Designing a Minibinder for a Zinc Ribbon Domain-Containing Protein

The target is a zinc ribbon domain-containing protein from Anaerotignum sp. MB30-C6.

Target sequence: MARYIDADIAEKSLRQYAEQKHANGEIELANGILKAVCKLRTLPSADVKEVVRGGWIEHINSYENYCECSRCGYIPDSPLDETNFCPNCGAGMGVE

Starting binder sequence: SPEDARANQDLINFFKDEGNEIIAQGDKDPDDVASFKESVETAERMIRSGVASNAEIYAALNKILDALFALL

Folding the sequences together gives this model.
Amino acid sequence: MARYIDADIAEKSLRQYAEQKHANGEIELANGILKAVCKLRTLPSADVKEVVRGGWIEHINSYENYCECSRCGYIPDSPLDETNFCPNCGAGMGVE
Amino acid sequence: SPEDARANQDLINFFKDEGNEIIAQGDKDPDDVASFKESVETAERMIRSGVASNAEIYAALNKILDALFALL
Repeated sequence: MARYIDADIAEKSLRQYAEQKHANGEIELANGILKAVCKLRTLPSADVKEVVRGGWIEHINSYENYCECSRCGYIPDSPLDETNFCPNCGAGMGVE
Repeated sequence: SPEDARANQDLINFFKDEGNEIIAQGDKDPDDVASFKESVETAERMIRSGVASNAEIYAALNKILDALFALL
């Protein structure tokens, strides 16, 4: 399985590390880290999306017959319409 | 120190090579190109002066990097 990282977090971390080394007089090391940051920015990004997670909250009993999105409260016309994503807010419902 | 100045100029030369390659691709915002070139000139002037602090030089090097990223 491929492993993905947040490139903005990686750049920030590496720049902070370089700053520490530069302040300590390790100029060549600090500058090498900045070269690495530059090369990191030129790598192609993967097409990933941050998935907002949610679920369908079921209210199915003798008095109620509906479900709602746990993130935004959307109620589909039928409780049988528990889709893989909330059509109102886009939350992922734990299936594909 | 002369060693530090050499190391800093080496990094600037690396940034110049990367930036010039990007600029040669074309279709870059002229203001971004100008900002990149100005950031390089500022850093080289600081190094040549011999009086800029390490912190000032580091800030100038990061300004080049930021200007380079604006070109991407």

All structures and binding outcomes described here are computed, not measured.

Q: Binder L11, in helix 1, rests against target N31, L34 and K35. Does L11N make this a better binder?

A: No, it is predicted to be about the same. Asparagine keeps N31 and K35, hydrogen bonding to the former, but loses L34. Binder F15 and L61 now reach that leucine and may compensate. The starting design stays.

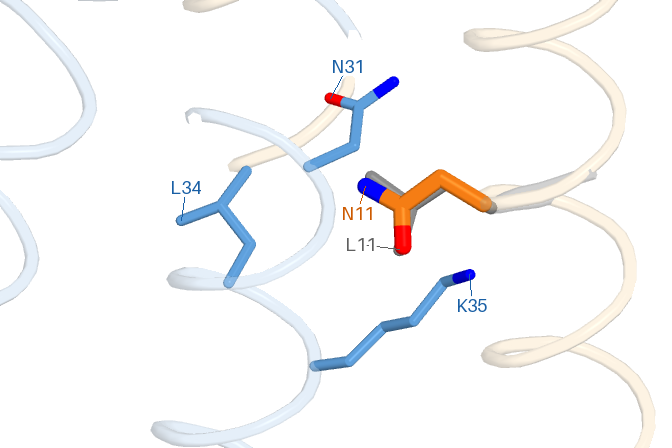
L11N beside target N31, L34 and K35, with the old side chain gray, the new one orange and target residues blue. Each close-up shows one of several predicted models, with close polar atoms joined by dashes; some don't hold up in repeat predictions, and the text doesn't count them.

Q: Binder N62, in helix 3, hydrogen bonds to target R15. How does N62L rate for predicted binding?

A: Beneficial, most likely. Leucine trades the hydrogen bond for contact with target L34, and covering that nonpolar side chain probably outweighs the loss. This candidate becomes the best design so far.

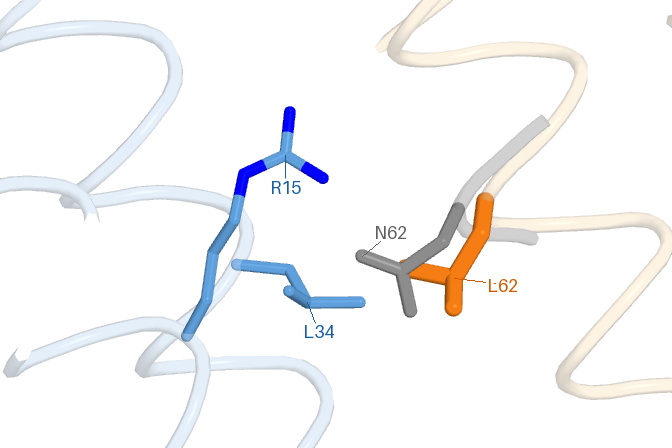
N62L with target R15 and L34.

Q: Binder L11 still touches target N31, L34 and K35. Does L11Q improve complementarity at the interface?

A: No, predicted binding worsens greatly, so leucine stays. Glutamine meets N31 and K35 but not L34. Binder L62 also leaves target L34, and binder D10 loses its salt bridge to target K35. Unlike with L11N, no neighbor steps in to cover L34, which may explain the difference.

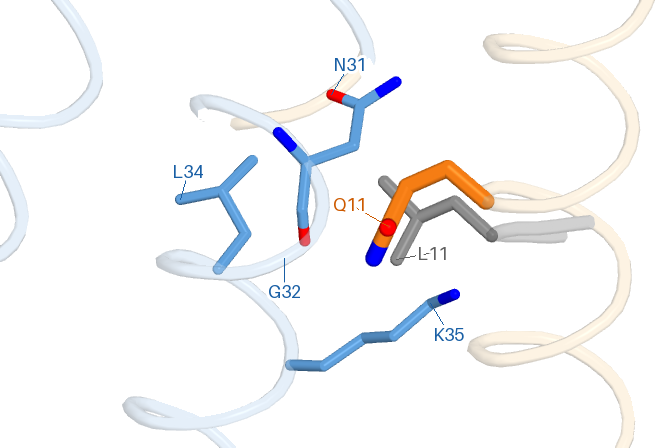
L11Q with target N31, G32, L34 and K35.

Q: Binder D66, in helix 3, forms a salt bridge with target R15. Does D66E help, hurt or do neither?

A: Neither, by prediction. The longer glutamate makes the same bridge, suggesting that charge matters more than length here. D66 stays.

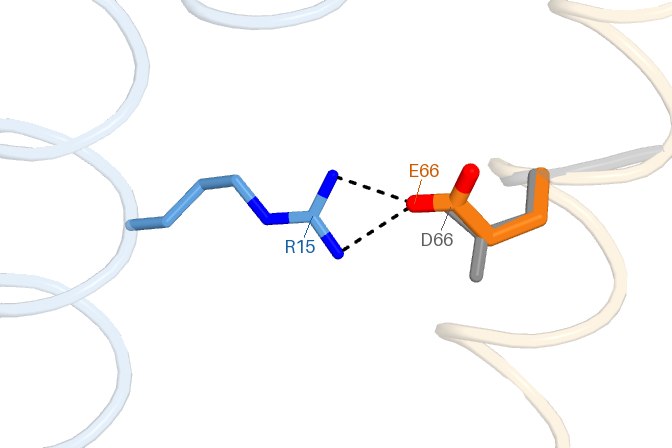
D66E with target R15.

Q: Binder Y58, in helix 3, lies against target H22 and L34. Might the Y58T candidate bind more poorly?

A: Yes, poorer binding is expected. Threonine touches target E19 and H22 and hydrogen bonds to H22, but loses L34. These contacts apparently cannot make up for the missing ring, and the mutation is dropped.

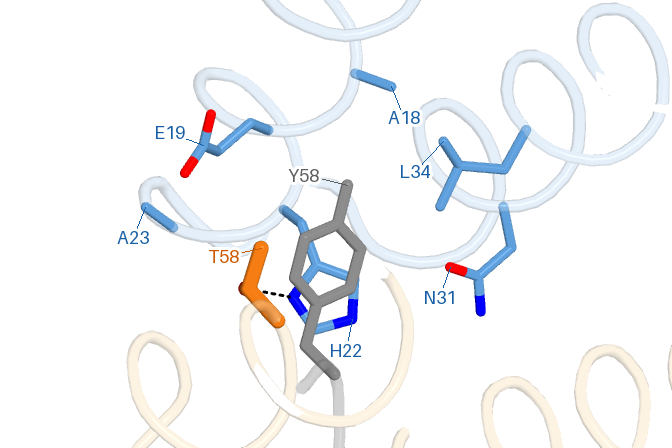
Y58T with target residues including E19, H22 and L34.

Q: Binder L62 sits against target L34. Does L62Y make a better binder?

A: No, a worse one is predicted. Tyrosine keeps L34 and hydrogen bonds to the target backbone at R15 and E19. However, binder Y58 loses target L34 and binder L65 loses target C38, so the larger ring may crowd its neighbors. L62 stays.

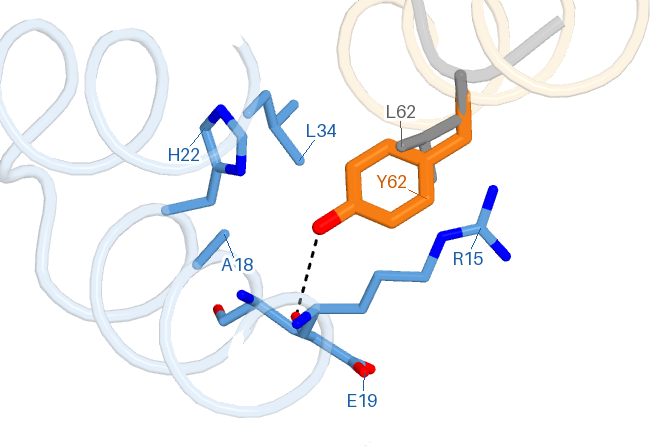
L62Y with target residues including R15, E19 and L34.

Q: Binder N8, in helix 1, hydrogen bonds to target N31. How does N8I rate for predicted binding?

A: Very harmful, most likely. Isoleucine only grazes target H22, I27 and N31, and its side chain cannot hydrogen bond. Binder L11 and Y58 both lose target L34, and the binder's D10 salt bridge breaks, suggesting that asparagine helps seat the helix. N8 is kept.

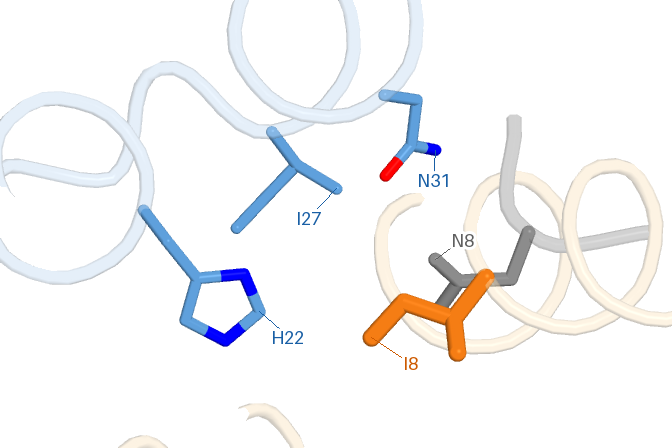
N8I with target H22, I27 and N31.

Q: Binder F15, in helix 1, only brushes target C38. Does F15I improve the fit?

A: No, predicted binding is essentially unchanged. Isoleucine is just as marginal, probably because this position lies at the interface's edge. Binder E18 and L68 lose contact with target C38 at no evident cost. F15 stays.

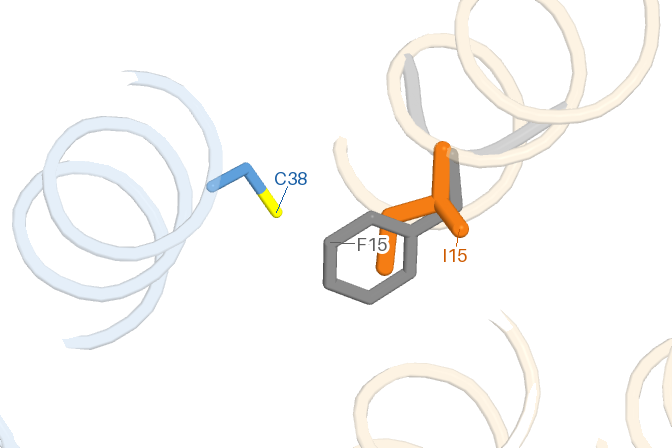
F15I with target C38.

Q: Binder Y58 contacts target H22 and L34. Is Y58H helpful, harmful or neutral?

A: It is predicted to help. Histidine gives up L34, lies against target E19 and H22, and hydrogen bonds to E19. Threonine touches the same pair yet fares worse, so the benefit plausibly comes from the E19 bond or from retaining a ring. Y58H joins N62L in the best design so far.

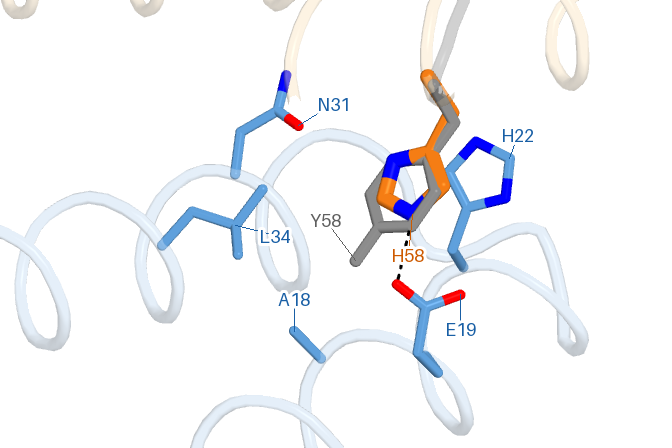
Y58H with target residues including E19, H22 and L34.

Q: Binder E3, in helix 1, has no lasting target contact, while binder F69, in helix 3, covers target V37, C38 and R41. Might E3R with F69I bind more poorly?

A: No, better binding is expected. Arginine forms a salt bridge with target E28. Isoleucine keeps only R41, but binder L65 picks up target V37. The new charge pair or the repacking could be responsible, as neither mutation is tested alone. Both are carried forward.

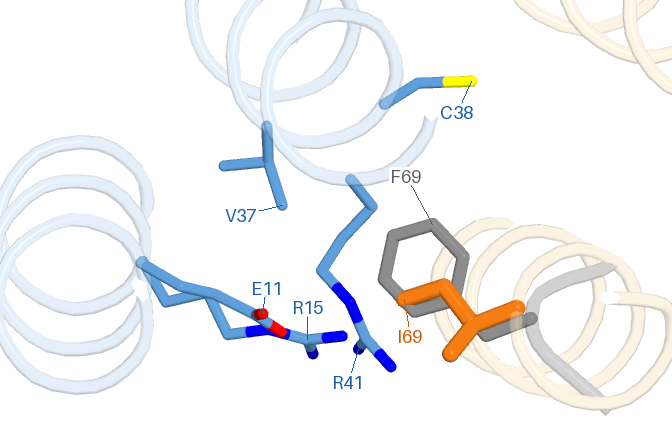
F69I with target residues including V37, C38 and R41.

Q: Binder D66 still pairs with target R15. Does D66L make a better binder?

A: No, a far worse one is predicted. Leucine makes only glancing contact with target E11 and R15 and cannot form the salt bridge. Since glutamate is tolerated here, the missing negative charge is the likely cause. D66 stays.

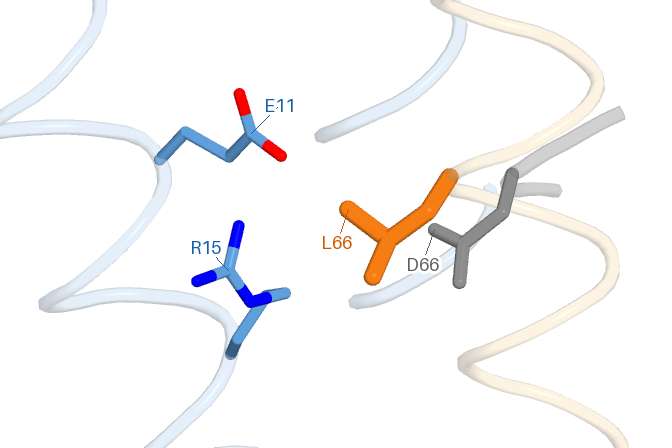
D66L with target E11 and R15.

Q: Binder F14, in helix 1, spans target K35, C38 and K39, and binder L62 touches target L34. How does F14T with L62Y rate for predicted binding?

A: Very harmful, most likely. Threonine retains only K35. Tyrosine touches target E19, H22 and L34, hydrogen bonding to H22 and the E19 backbone, while binder H58 loses its hold on E19. L62Y alone hurts an earlier design, and losing the broad phenylalanine surface may add to that, though the shares are unclear. Neither is kept.

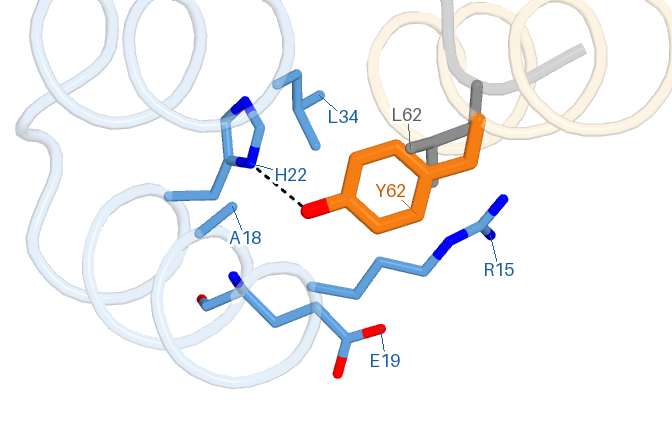
L62Y with target residues including E19, H22 and L34.

Q: Binder D10, in helix 1, forms a salt bridge with target K35, and binder I69 leans on target R41. Does D10A with I69K improve complementarity?

A: No, predicted binding worsens. Alanine has no stable contact, while lysine keeps R41 and pairs with target E11. Binder L65 and L68 both leave target C38. The lost bridge or the disturbed packing could be the cause, and both mutations are dropped.

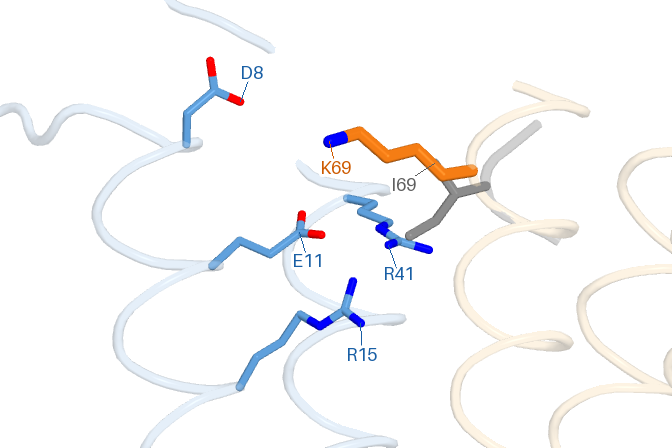
I69K with target D8, E11, R15 and R41.

Q: Binder F14 covers target K35, C38 and K39, and binder N54, in helix 3, touches target I27. Does F14W with N54R help, hurt or do neither?

A: The predicted effect is neutral. Tryptophan covers the same residues, and arginine keeps I27 while adding contact and a backbone hydrogen bond with target H22. Losses elsewhere, including the binder's D10 salt bridge, may offset these gains. The best design so far stands.

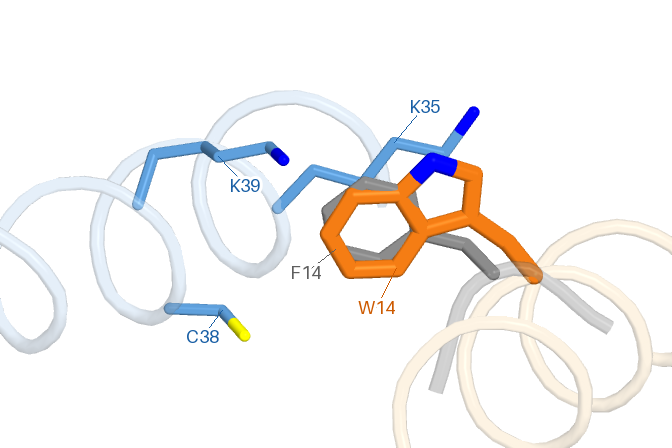
F14W with target K35, C38 and K39.

Q: Binder N54 rests on target I27, while binder L61, also in helix 3, hardly reaches target N31. Might N54S with L61Y bind more poorly?

A: Yes, much poorer binding is expected. Serine exchanges I27 for hydrogen bonds with target H22, and tyrosine only skims target N31 and L34. Binder L11 loses target L34, perhaps because the bulky ring intrudes, but neither mutation can be blamed alone. Both are dropped.

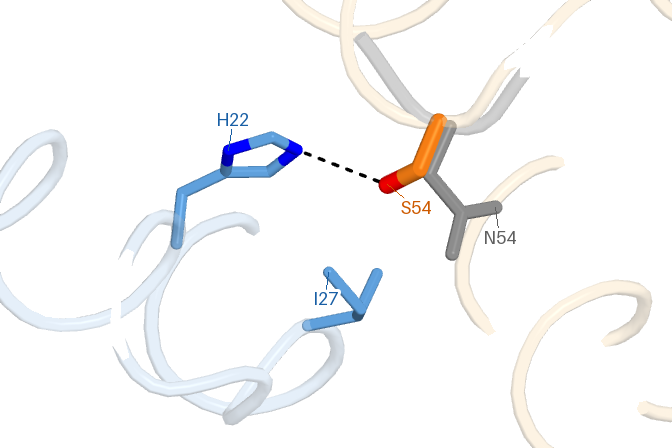
N54S with target H22 and I27.

Q: In helix 1, binder F15 lightly touches target L34 and C38, and binder I22 has no consistent target contact. Does F15L with I22L make a better binder?

A: No, predicted binding is about the same. Binder L15 settles against target C38, while binder L22 stays out of contact. Both positions seem peripheral, and neither mutation is kept.

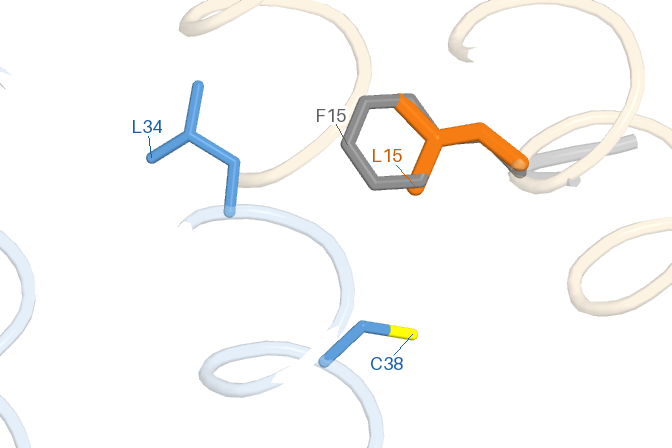
F15L with target L34 and C38.

The best design overall carries E3R, Y58H, N62L and F69I. It is predicted to bind far better than the start, with a confidently modelled interface.

Final binder sequence: SPRDARANQDLINFFKDEGNEIIAQGDKDPDDVASFKESVETAERMIRSGVASNAEIHAALLKILDALIALL

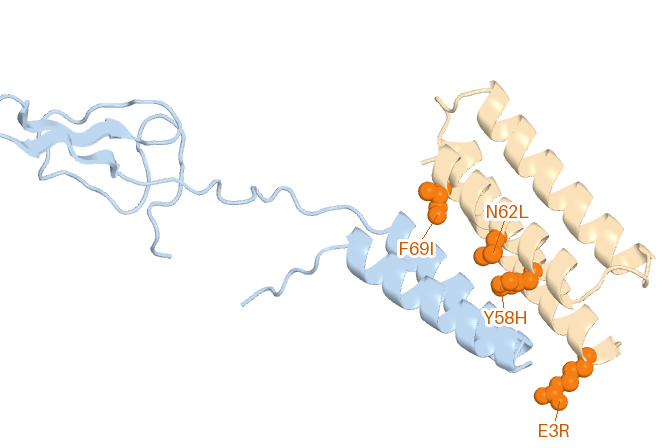
The final complex, with the target pale blue, the binder pale orange and side chains that differ from the start as orange spheres.

The predictions favor a binder whose helices 1 and 3 lay nonpolar side chains over target L34, V37 and C38. Leucines at binder positions 11 and 62 cover target L34, while binder L65, L68 and a large aromatic at 14 gather around target C38. Binder I69 and L72 extend the contact to target R41.

Around that patch, they favor matched polar partners: binder N8 for target N31, binder H58 for target E19, and an acidic side chain at binder position 66 for target R15. Binder R3, D10 and E18 add salt bridges to target E28, K35 and K39, though their separate contributions are untested.

They argue against nonpolar replacements at binder positions 8 and 66, glutamine at 11, threonine at 58 and tyrosine at 62. Nonpolar swaps at 15 and 22 offer little. Several candidates gain hydrogen bonds and still lose predicted binding, so a new bond needs weighing against the packing it disturbs.